# Reading a nanobody interface on Daro_0503

The starting design is a 123-residue nanobody (VHH) modelled against the bacterial UPF0102 protein Daro_0503. Nothing here has been tested at the bench: all structures and effects on binding are computed.

Target sequence: MQVKANDTTTARGREAEDRAARHLERGGLRVVERNFRIRGGEIDLICRDGKGLVFVEVRQRSRSDFGGAGASITAGKRRRIVLAAQHYLLGKPDCDCRFDCVLIDGEQLEWIKHAFSADD

Starting nanobody: QVQLVESGGGLVQAGGSLRLSCAASESISSFVAIGWFRQAPGPEREFVATIFWLTGLTYYRNSVKGRFTISRDNAKNTVYLQMNNMKPEDTAVYYCAASRGLTIRRPSAFAYWGQGTQVTVSS

Predicted complex (target, then binder):
Amino acid sequence: MQVKANDTTTARGREAEDRAARHLERGGLRVVERNFRIRGGEIDLICRDGKGLVFVEVRQRSRSDFGGAGASITAGKRRRIVLAAQHYLLGKPDCDCRFDCVLIDGEQLEWIKHAFSADD
Amino acid sequence: QVQLVESGGGLVQAGGSLRLSCAASESISSFVAIGWFRQAPGPEREFVATIFWLTGLTYYRNSVKGRFTISRDNAKNTVYLQMNNMKPEDTAVYYCAASRGLTIRRPSAFAYWGQGTQVTVSS
């Protein structure tokens, strides 16, 4: 299925994901799925950490962002990620799960483990 | 602090039906999943069924799939287990439990438990 997106935004999104995926794998995770989407939710990267699953949101910060809290994902976005995770888990063996965030700020990359919980 | 109270247990003949209820005293929206577990004589509680509170997605132990249905009533803060075509091996104390995470089949992942309700299926 061909994805429609504006050229510059899609290219930056893919590059950010690639950087995140490489960093996560150097950190011991194995990326098993990218851009998992369902109606009402999506997850940028899904990784294995041993027998567990790690659902990863990749975020880029612009230089002009005023909030500064790169790990702060809105309640609405968290609900969308959790919804997608619940669907991903259908038909799969029970396992430990967590939600991480990778924040990219220019050349800097921060991997925030346990960025939020399913009940946030 | 949430309290979970099971009801609807009892004696039923094989092939019959029962409906269990699990009422939460408050704040059910703070949980991710509500599940039913059961314990026959022996040390282990076994997974029966779980429902994700917000989405309504459900999961079942294979041996009850097609016979048992878990459902929820948001307005009553209540989860139900409809048990049809019951068999003697379904005899157990049934427990309602709540989890804050996505691990939904292991008892150790559930932080809050009801007191249990006895279900006995006679042959």
């Amino acid at each position: 299925m061909q994805v429609k997106a504006n050229d510059t935004t899609t290219a930056r999104g893919r590059e950010a994901e690639d950087r995140a995926a490489r960093h996560l794998e150097r950190g011991g995770l194995r990326v098993v799925e990218r851009n998992f989407r369902i109606r009402g939710g999506e997850i940028d990267l899904i990784c294995r950490d041993g027998k567990g699953l790690v659902f990863v949101e990749v975020r880029q910060r612009s230089r002009s962002d005023f909030g500064g809290a790169g790990a702060s994902i809105t309640a609405g976005k968290r609900r969308r990620i959790v919804l997608a995770a619940q669907h991903y888990l259908l038909g799969k063996p029970d396992c430990d799960c967590r939600f991480d965030c990778v924040l990219i700020d220019g050349e800097q990359l921060e991997w925030i483990k346990h960025a939020f919980s399913a009940d946030d | 602090q949430v309290q979970l109270v099971e009801s609807g247990g009892g004696l039923v003949q094989a092939g019959g039906s029962l409906r269990l209820s699990c009422a939460a005293s408050e704040s059910i929206s703070s949980f991710v999943a509500i599940g039913w577990f059961r314990q026959a004589p022996g040390p282990e509680r076994e997974f029966v069924a779980t429902i994700f509170w917000l989405t309504g997605l459900t999961y079942y132990r294979n041996s009850v799939k097609g016979r048992f249905t878990i459902s929820r009533d948001n307005a009553k803060n209540t989860v139900y287990l409809q048990m049809n075509n019951m068999k003697p091996e379904d005899t157990a104390v049934y427990y309602c439990a709540a989890s804050r995470g996505l691990t939904i089949r292991r008892p150790s992942a559930f932080a809050y438990w009801g007191q249990g309700t006895q279900v006995t299926v006679s042959s």

Residues are numbered sequentially along each chain, without an antibody numbering scheme.

The nanobody's CDR2 loop lies along a target helix. Its Phe52, Thr55 and Leu57 all meet target Gln86, with Thr55 forming a hydrogen bond and also touching Leu83, and Leu57 reaching His87. Binder Tyr59 hydrogen-bonds to the Gln86 backbone and rests on target Leu90.

In CDR3, Leu102 nestles among target Gln86, Leu89, Cys97, Phe99 and Ala118. Binder residues 103 to 106 hydrogen-bond along the target loop at Asp94 and Cys95, while Arg100 and Arg106 form salt bridges with target Asp119 and Asp96, respectively. CDR1 sets Val32 against target Ala118 and Asp119.

Each step alters the template, meaning the best design so far, and is judged against it.

## p.Thr55Phe and p.Ile104His

Is the variant with p.Thr55Phe and p.Ile104His predicted to retain less affinity than the template?

Yes, it retains less, and no reliable pose emerges. Phenylalanine lacks the hydroxyl that Thr55 can offer target Gln86 and needs more room beside the helix. Ile104 bonds to target Asp94 through its backbone, which histidine could also do in principle. Either substitution may be responsible.

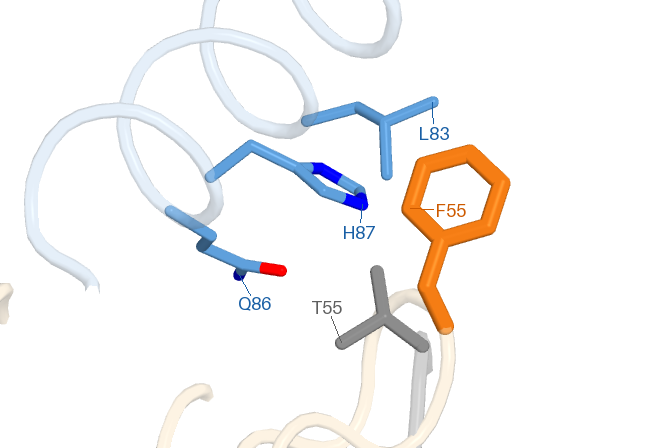
The p.Thr55Phe variant is laid onto the template's pose near target Leu83, Gln86 and His87, with the old side chain gray, the new one orange and target residues blue. In every panel, a dashed line is a polar contact in that particular model; the text goes by what most predictions agree on, which may be fewer bonds.

## p.Leu57Tyr and p.Arg105Lys

Would you expect p.Leu57Tyr with p.Arg105Lys to bind the target less or more avidly than the template?

Less avidly, by prediction. Leu57 lies against target Gln86 and His87, where a longer, rigid ring may fit poorly. Lysine keeps the positive charge of Arg105 beside target Asp94. With both changed and the pose uncertain, this step cannot separate their effects.

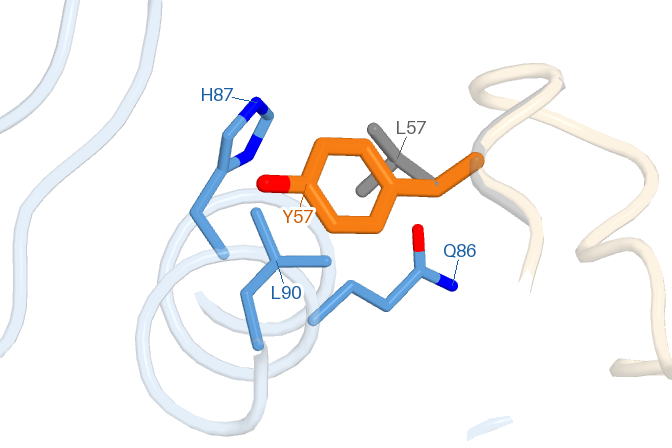
The p.Leu57Tyr substitution is overlaid on the template's pose beside target Gln86, His87 and Leu90.

## p.Ser30Ala

How does p.Ser30Ala look for binding?

Unremarkable, with predicted binding about unchanged. Ser30 in CDR1 only grazes target Asp119, and alanine makes no consistent contact. The hydroxyl seems to contribute little at this edge of the site, and the template stays as it is.

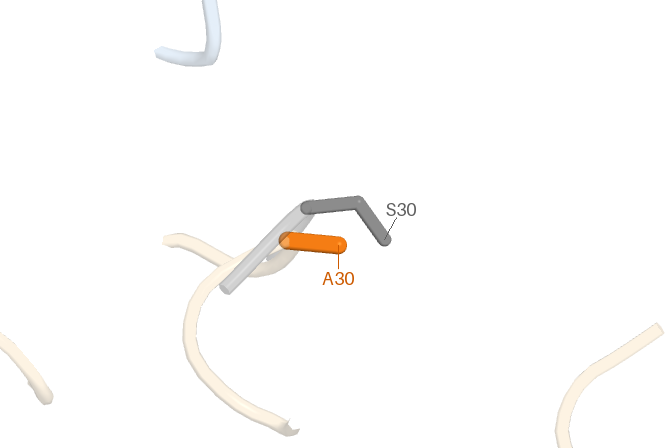
The p.Ser30Ala substitution is shown with no target residue close enough to draw.

## p.Leu57Gly and p.Arg100Lys

Do p.Leu57Gly and p.Arg100Lys together weaken binding?

Yes, they are predicted to, and the complex has no dependable pose. Glycine removes the side chain that covers target Gln86 and His87 and may loosen CDR2. Lysine preserves the charge that pairs Arg100 with target Asp119, but changes its reach and geometry. Neither substitution is isolated here.

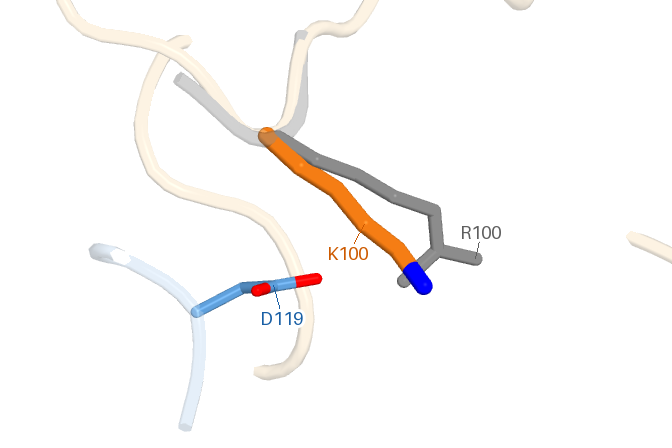
The p.Arg100Lys substitution is superimposed on the template's pose next to target Asp119.

## p.Thr103Glu

What effect does p.Thr103Glu have on how well the binder recognises the target?

Predicted recognition suffers. Thr103 hydrogen-bonds to the backbone of target Cys95, whereas the glutamate variant finds no trustworthy pose. A plausible reason is that it trades a short hydroxyl-bearing side chain for a longer, negative one near target Asp94 and Asp96.

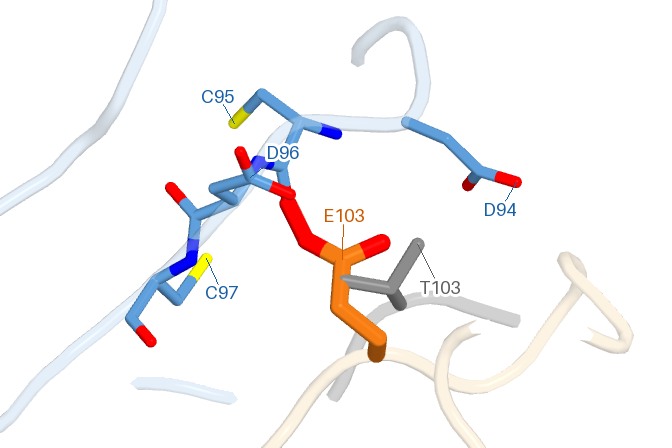
The p.Thr103Glu substitution appears beside target Asp94, Cys95, Asp96 and Cys97.

## p.Leu57Tyr and p.Thr103Val

Does the variant with p.Leu57Tyr and p.Thr103Val retain less affinity than the template?

Yes, its predicted affinity is lower and its placement unresolved. Valine mimics threonine's shape but has no hydroxyl to offer the target's Cys95 backbone. Tyrosine again replaces the leucine lying on target Gln86 and His87. Both variants containing Tyr57 fare worse, which raises suspicion, but each carries another substitution.

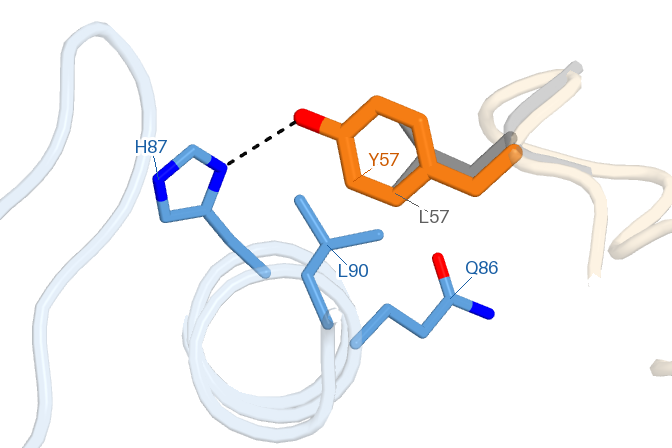
The p.Leu57Tyr substitution is drawn with target Gln86, His87 and Leu90.

## p.Leu102Phe

Can you tell whether the p.Leu102Phe variant binds less or more avidly than the template?

It is modelled to bind less avidly. Leu102 occupies a largely hydrophobic pocket between the target helix and strand residues Cys97 and Phe99. Phenylalanine is also hydrophobic, yet yields no convincing pose, suggesting that size and shape matter here.

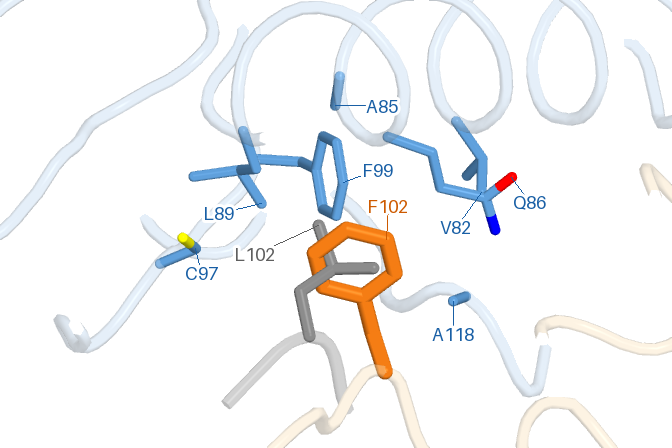
The p.Leu102Phe substitution is shown among target Val82, Ala85, Gln86, Leu89, Cys97, Phe99 and Ala118.

## p.Tyr59Arg

How does p.Tyr59Arg look for binding?

Poor; predicted binding deteriorates. Tyr59 rests on target Leu90 and bonds to the Gln86 backbone, while the arginine variant cannot be placed with confidence. Arginine can donate hydrogen bonds too, but a flexible, charged side chain is probably a poor replacement for a ring against leucine.

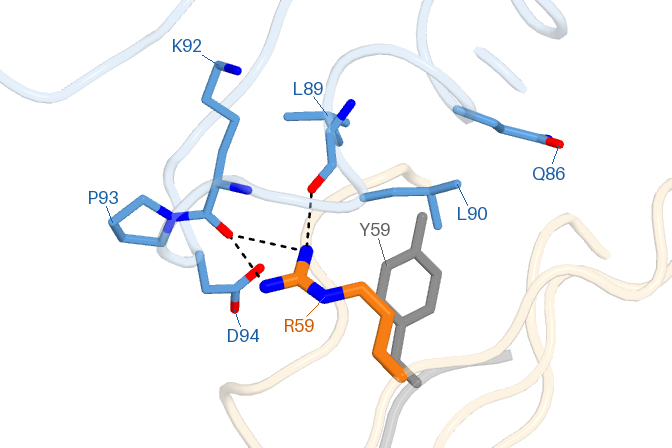
The p.Tyr59Arg substitution is pictured near target Gln86, Leu89, Leu90, Lys92, Pro93 and Asp94.

## p.Tyr59Phe

Does p.Tyr59Phe weaken binding?

No, it is predicted to strengthen it. Phe59 gives up the hydrogen bond to the target's Gln86 backbone but stays on Leu90. Elsewhere, new packing appears between binder Phe52 and target Leu89, binder Leu54 and target Arg79, and binder Thr55 and target Gln86.

The ring seems to matter more than the hydroxyl, whose removal may let CDR2 settle more snugly on the helix. This variant becomes the template.

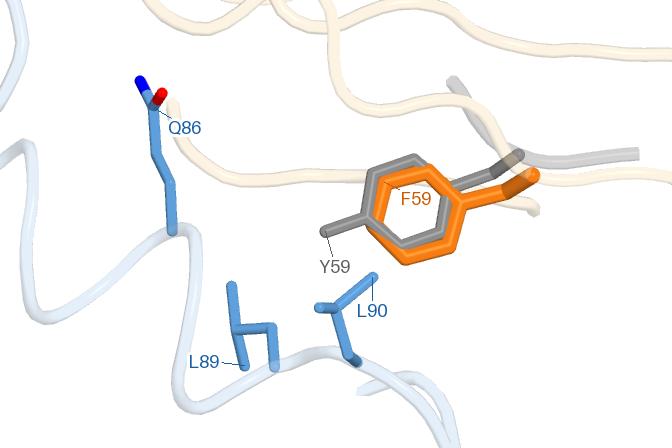
The p.Tyr59Phe substitution is shown with target Gln86, Leu89 and Leu90.

## p.Leu102Tyr

How does p.Leu102Tyr affect the binder's recognition of the target?

Recognition is predicted to suffer greatly. Leucine's fit against target Gln86, Leu89, Cys97 and Phe99 gives way to an unreliable pose. Tyrosine probably crowds the pocket while bringing a polar hydroxyl into mostly nonpolar surroundings.

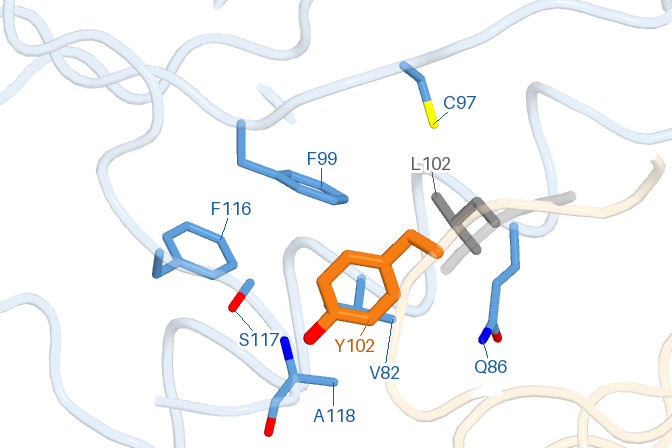
The p.Leu102Tyr substitution is drawn among target Val82, Gln86, Cys97, Phe99, Phe116, Ser117 and Ala118.

## p.Arg105Lys

Does the p.Arg105Lys variant retain less affinity than the template?

No, it is predicted to hold more, and it becomes the template. Like arginine, Lys105 lies against target Asp94 and bonds to it through the backbone, so the contacts do not explain the gain. The result casts more suspicion on Tyr57 in their earlier pairing, although the template has since changed.

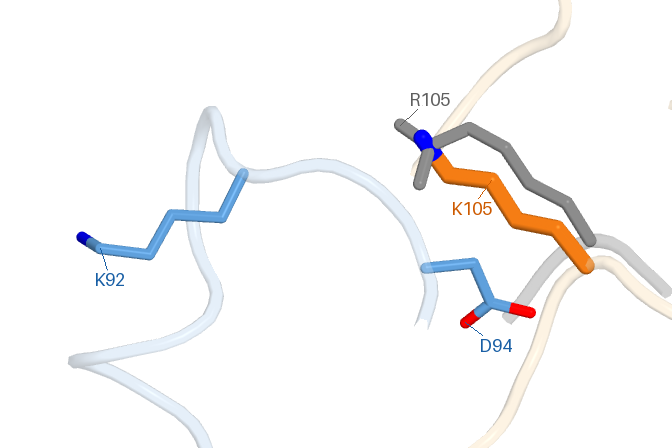
The p.Arg105Lys substitution appears next to target Lys92 and Asp94.

## p.Phe59Met and p.Leu102Trp

Would you expect p.Phe59Met with p.Leu102Trp to bind less or more avidly than the template?

Much less avidly, according to the prediction, and without a credible pose. Methionine removes the ring lying on target Leu90. Tryptophan brings a very bulky side chain to the pocket lined by target Leu89, Cys97, Phe99 and Ala118. Crowding would fit the other results at position 102, but methionine may share the responsibility.

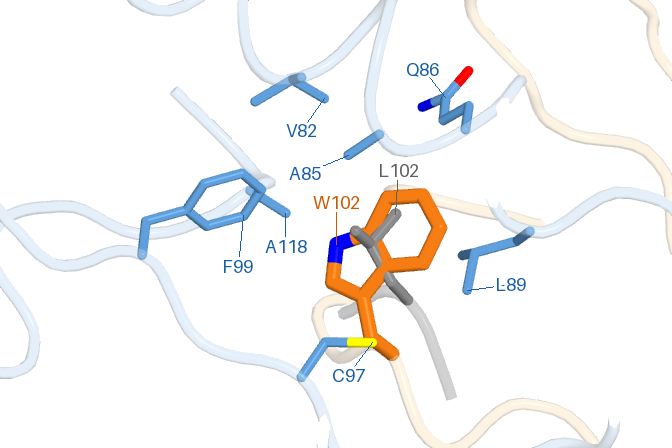
The p.Leu102Trp substitution is laid onto the template's pose among target Val82, Ala85, Gln86, Leu89, Cys97, Phe99 and Ala118.

## p.Leu54Gln and p.Arg100Ser

How do p.Leu54Gln and p.Arg100Ser look for binding?

Promising: predicted binding improves, and both substitutions enter the template. Leu54 sits against target Arg79 and Leu83, which Gln54 only brushes. Ser100 still touches target Asp119 but loses arginine's salt bridge.

These reduced contacts do not account for the gain, and neither substitution can take the credit alone. A polar glutamine may suit the vicinity of Arg79, and salt bridges can cost as much in lost hydration as they return. The Asp119 bridge appears dispensable, at least in this combination.

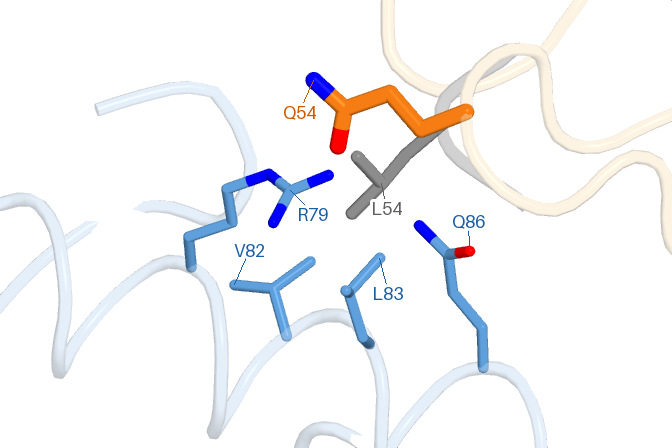
The p.Leu54Gln substitution is shown near target Arg79, Val82, Leu83 and Gln86.

## p.Leu102Phe

On the updated template, does p.Leu102Phe weaken binding?

Yes, and the predicted loss is large. Leucine still lodges against target Leu89, Cys97, Phe99 and Ala118, while phenylalanine again leaves the pose in doubt. The substitutions adopted elsewhere apparently do not make room for a ring.

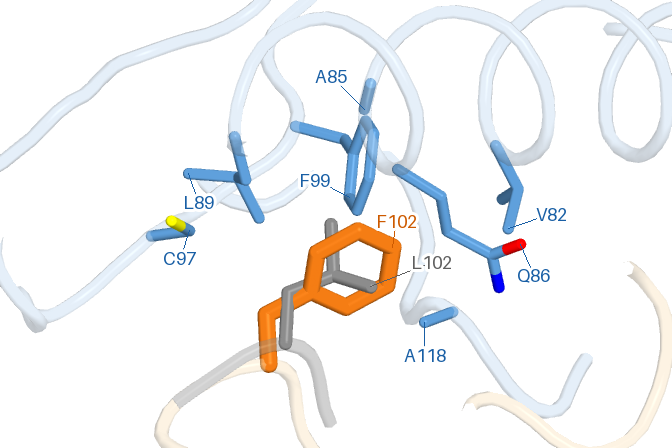
The p.Leu102Phe substitution is pictured with target Val82, Ala85, Gln86, Leu89, Cys97, Phe99 and Ala118.

## p.Thr103Ser

What does p.Thr103Ser do to recognition of the target?

Computed recognition suffers, so the template is kept. Thr103 both touches target Cys95 and bonds to its backbone, but Ser103 holds no lasting contact. Neighbouring Ile104 also loses its backbone bond to target Asp94. New contacts from binder Thr55 to target His87 and from binder Leu102 to target Gln86 do not compensate.

Since serine retains a hydroxyl, threonine's methyl group probably helps to position that group and steady the loop.

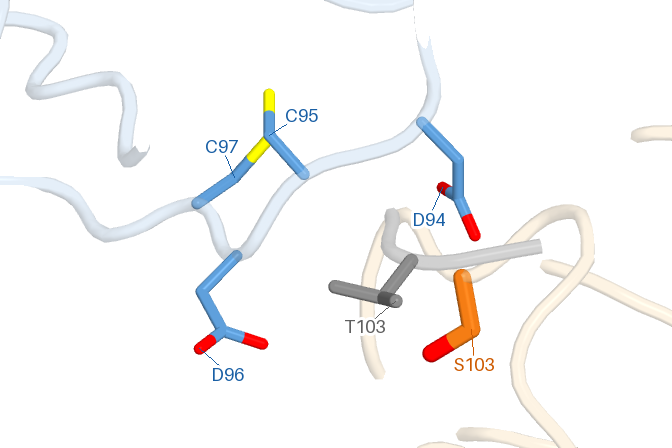
The p.Thr103Ser substitution is drawn beside target Asp94, Cys95, Asp96 and Cys97.

## The resulting design

The best design carries p.Leu54Gln, p.Tyr59Phe, p.Arg100Ser and p.Arg105Lys. Its predicted binding is far better than that of the starting nanobody, though confidence in the modelled interface is only moderate.

Final nanobody: QVQLVESGGGLVQAGGSLRLSCAASESISSFVAIGWFRQAPGPEREFVATIFWQTGLTFYRNSVKGRFTISRDNAKNTVYLQMNNMKPEDTAVYYCAASSGLTIKRPSAFAYWGQGTQVTVSS

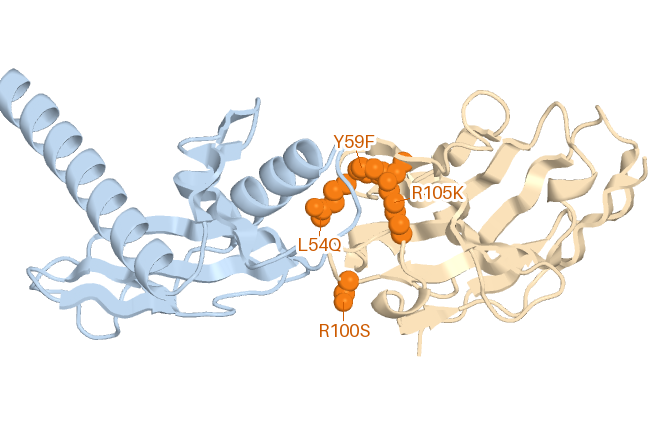
The whole final complex shows the target in pale blue and the binder in pale orange, with side chains that differ from the start as orange spheres.

## What this target wants from a binder

The predictions favor leucine at binder position 102, in the pocket formed by target Leu89, Cys97, Phe99 and Ala118. Every variant with an aromatic residue there fares worse.

Along the target helix, they favor phenylalanine at binder position 59, covering Leu89 and Leu90, over tyrosine or arginine. Binder Phe52, Thr55 and Leu57 complete this patch around target Gln86. They are sensible to keep, although Phe52 is never varied and the other two change only in pairs with other positions.

At the acidic target loop, the predictions favor threonine at binder position 103 against Cys95, with glutamate and serine best avoided. Binder residues 104 to 106 keep their backbone bonds to target Asp94. Lysine is preferred over arginine at 105, and the unvaried Arg106 forms salt bridges with target Asp94 and Asp96.

The edges look more forgiving. Binder Val32 stays against target Ala118 and Asp119, position 30 tolerates alanine, and polar, uncharged Gln54 and Ser100 are favored as a pair. Overall, the predictions reward a close fit in the pocket and along the loop more than added bulk or the retention of every polar bond.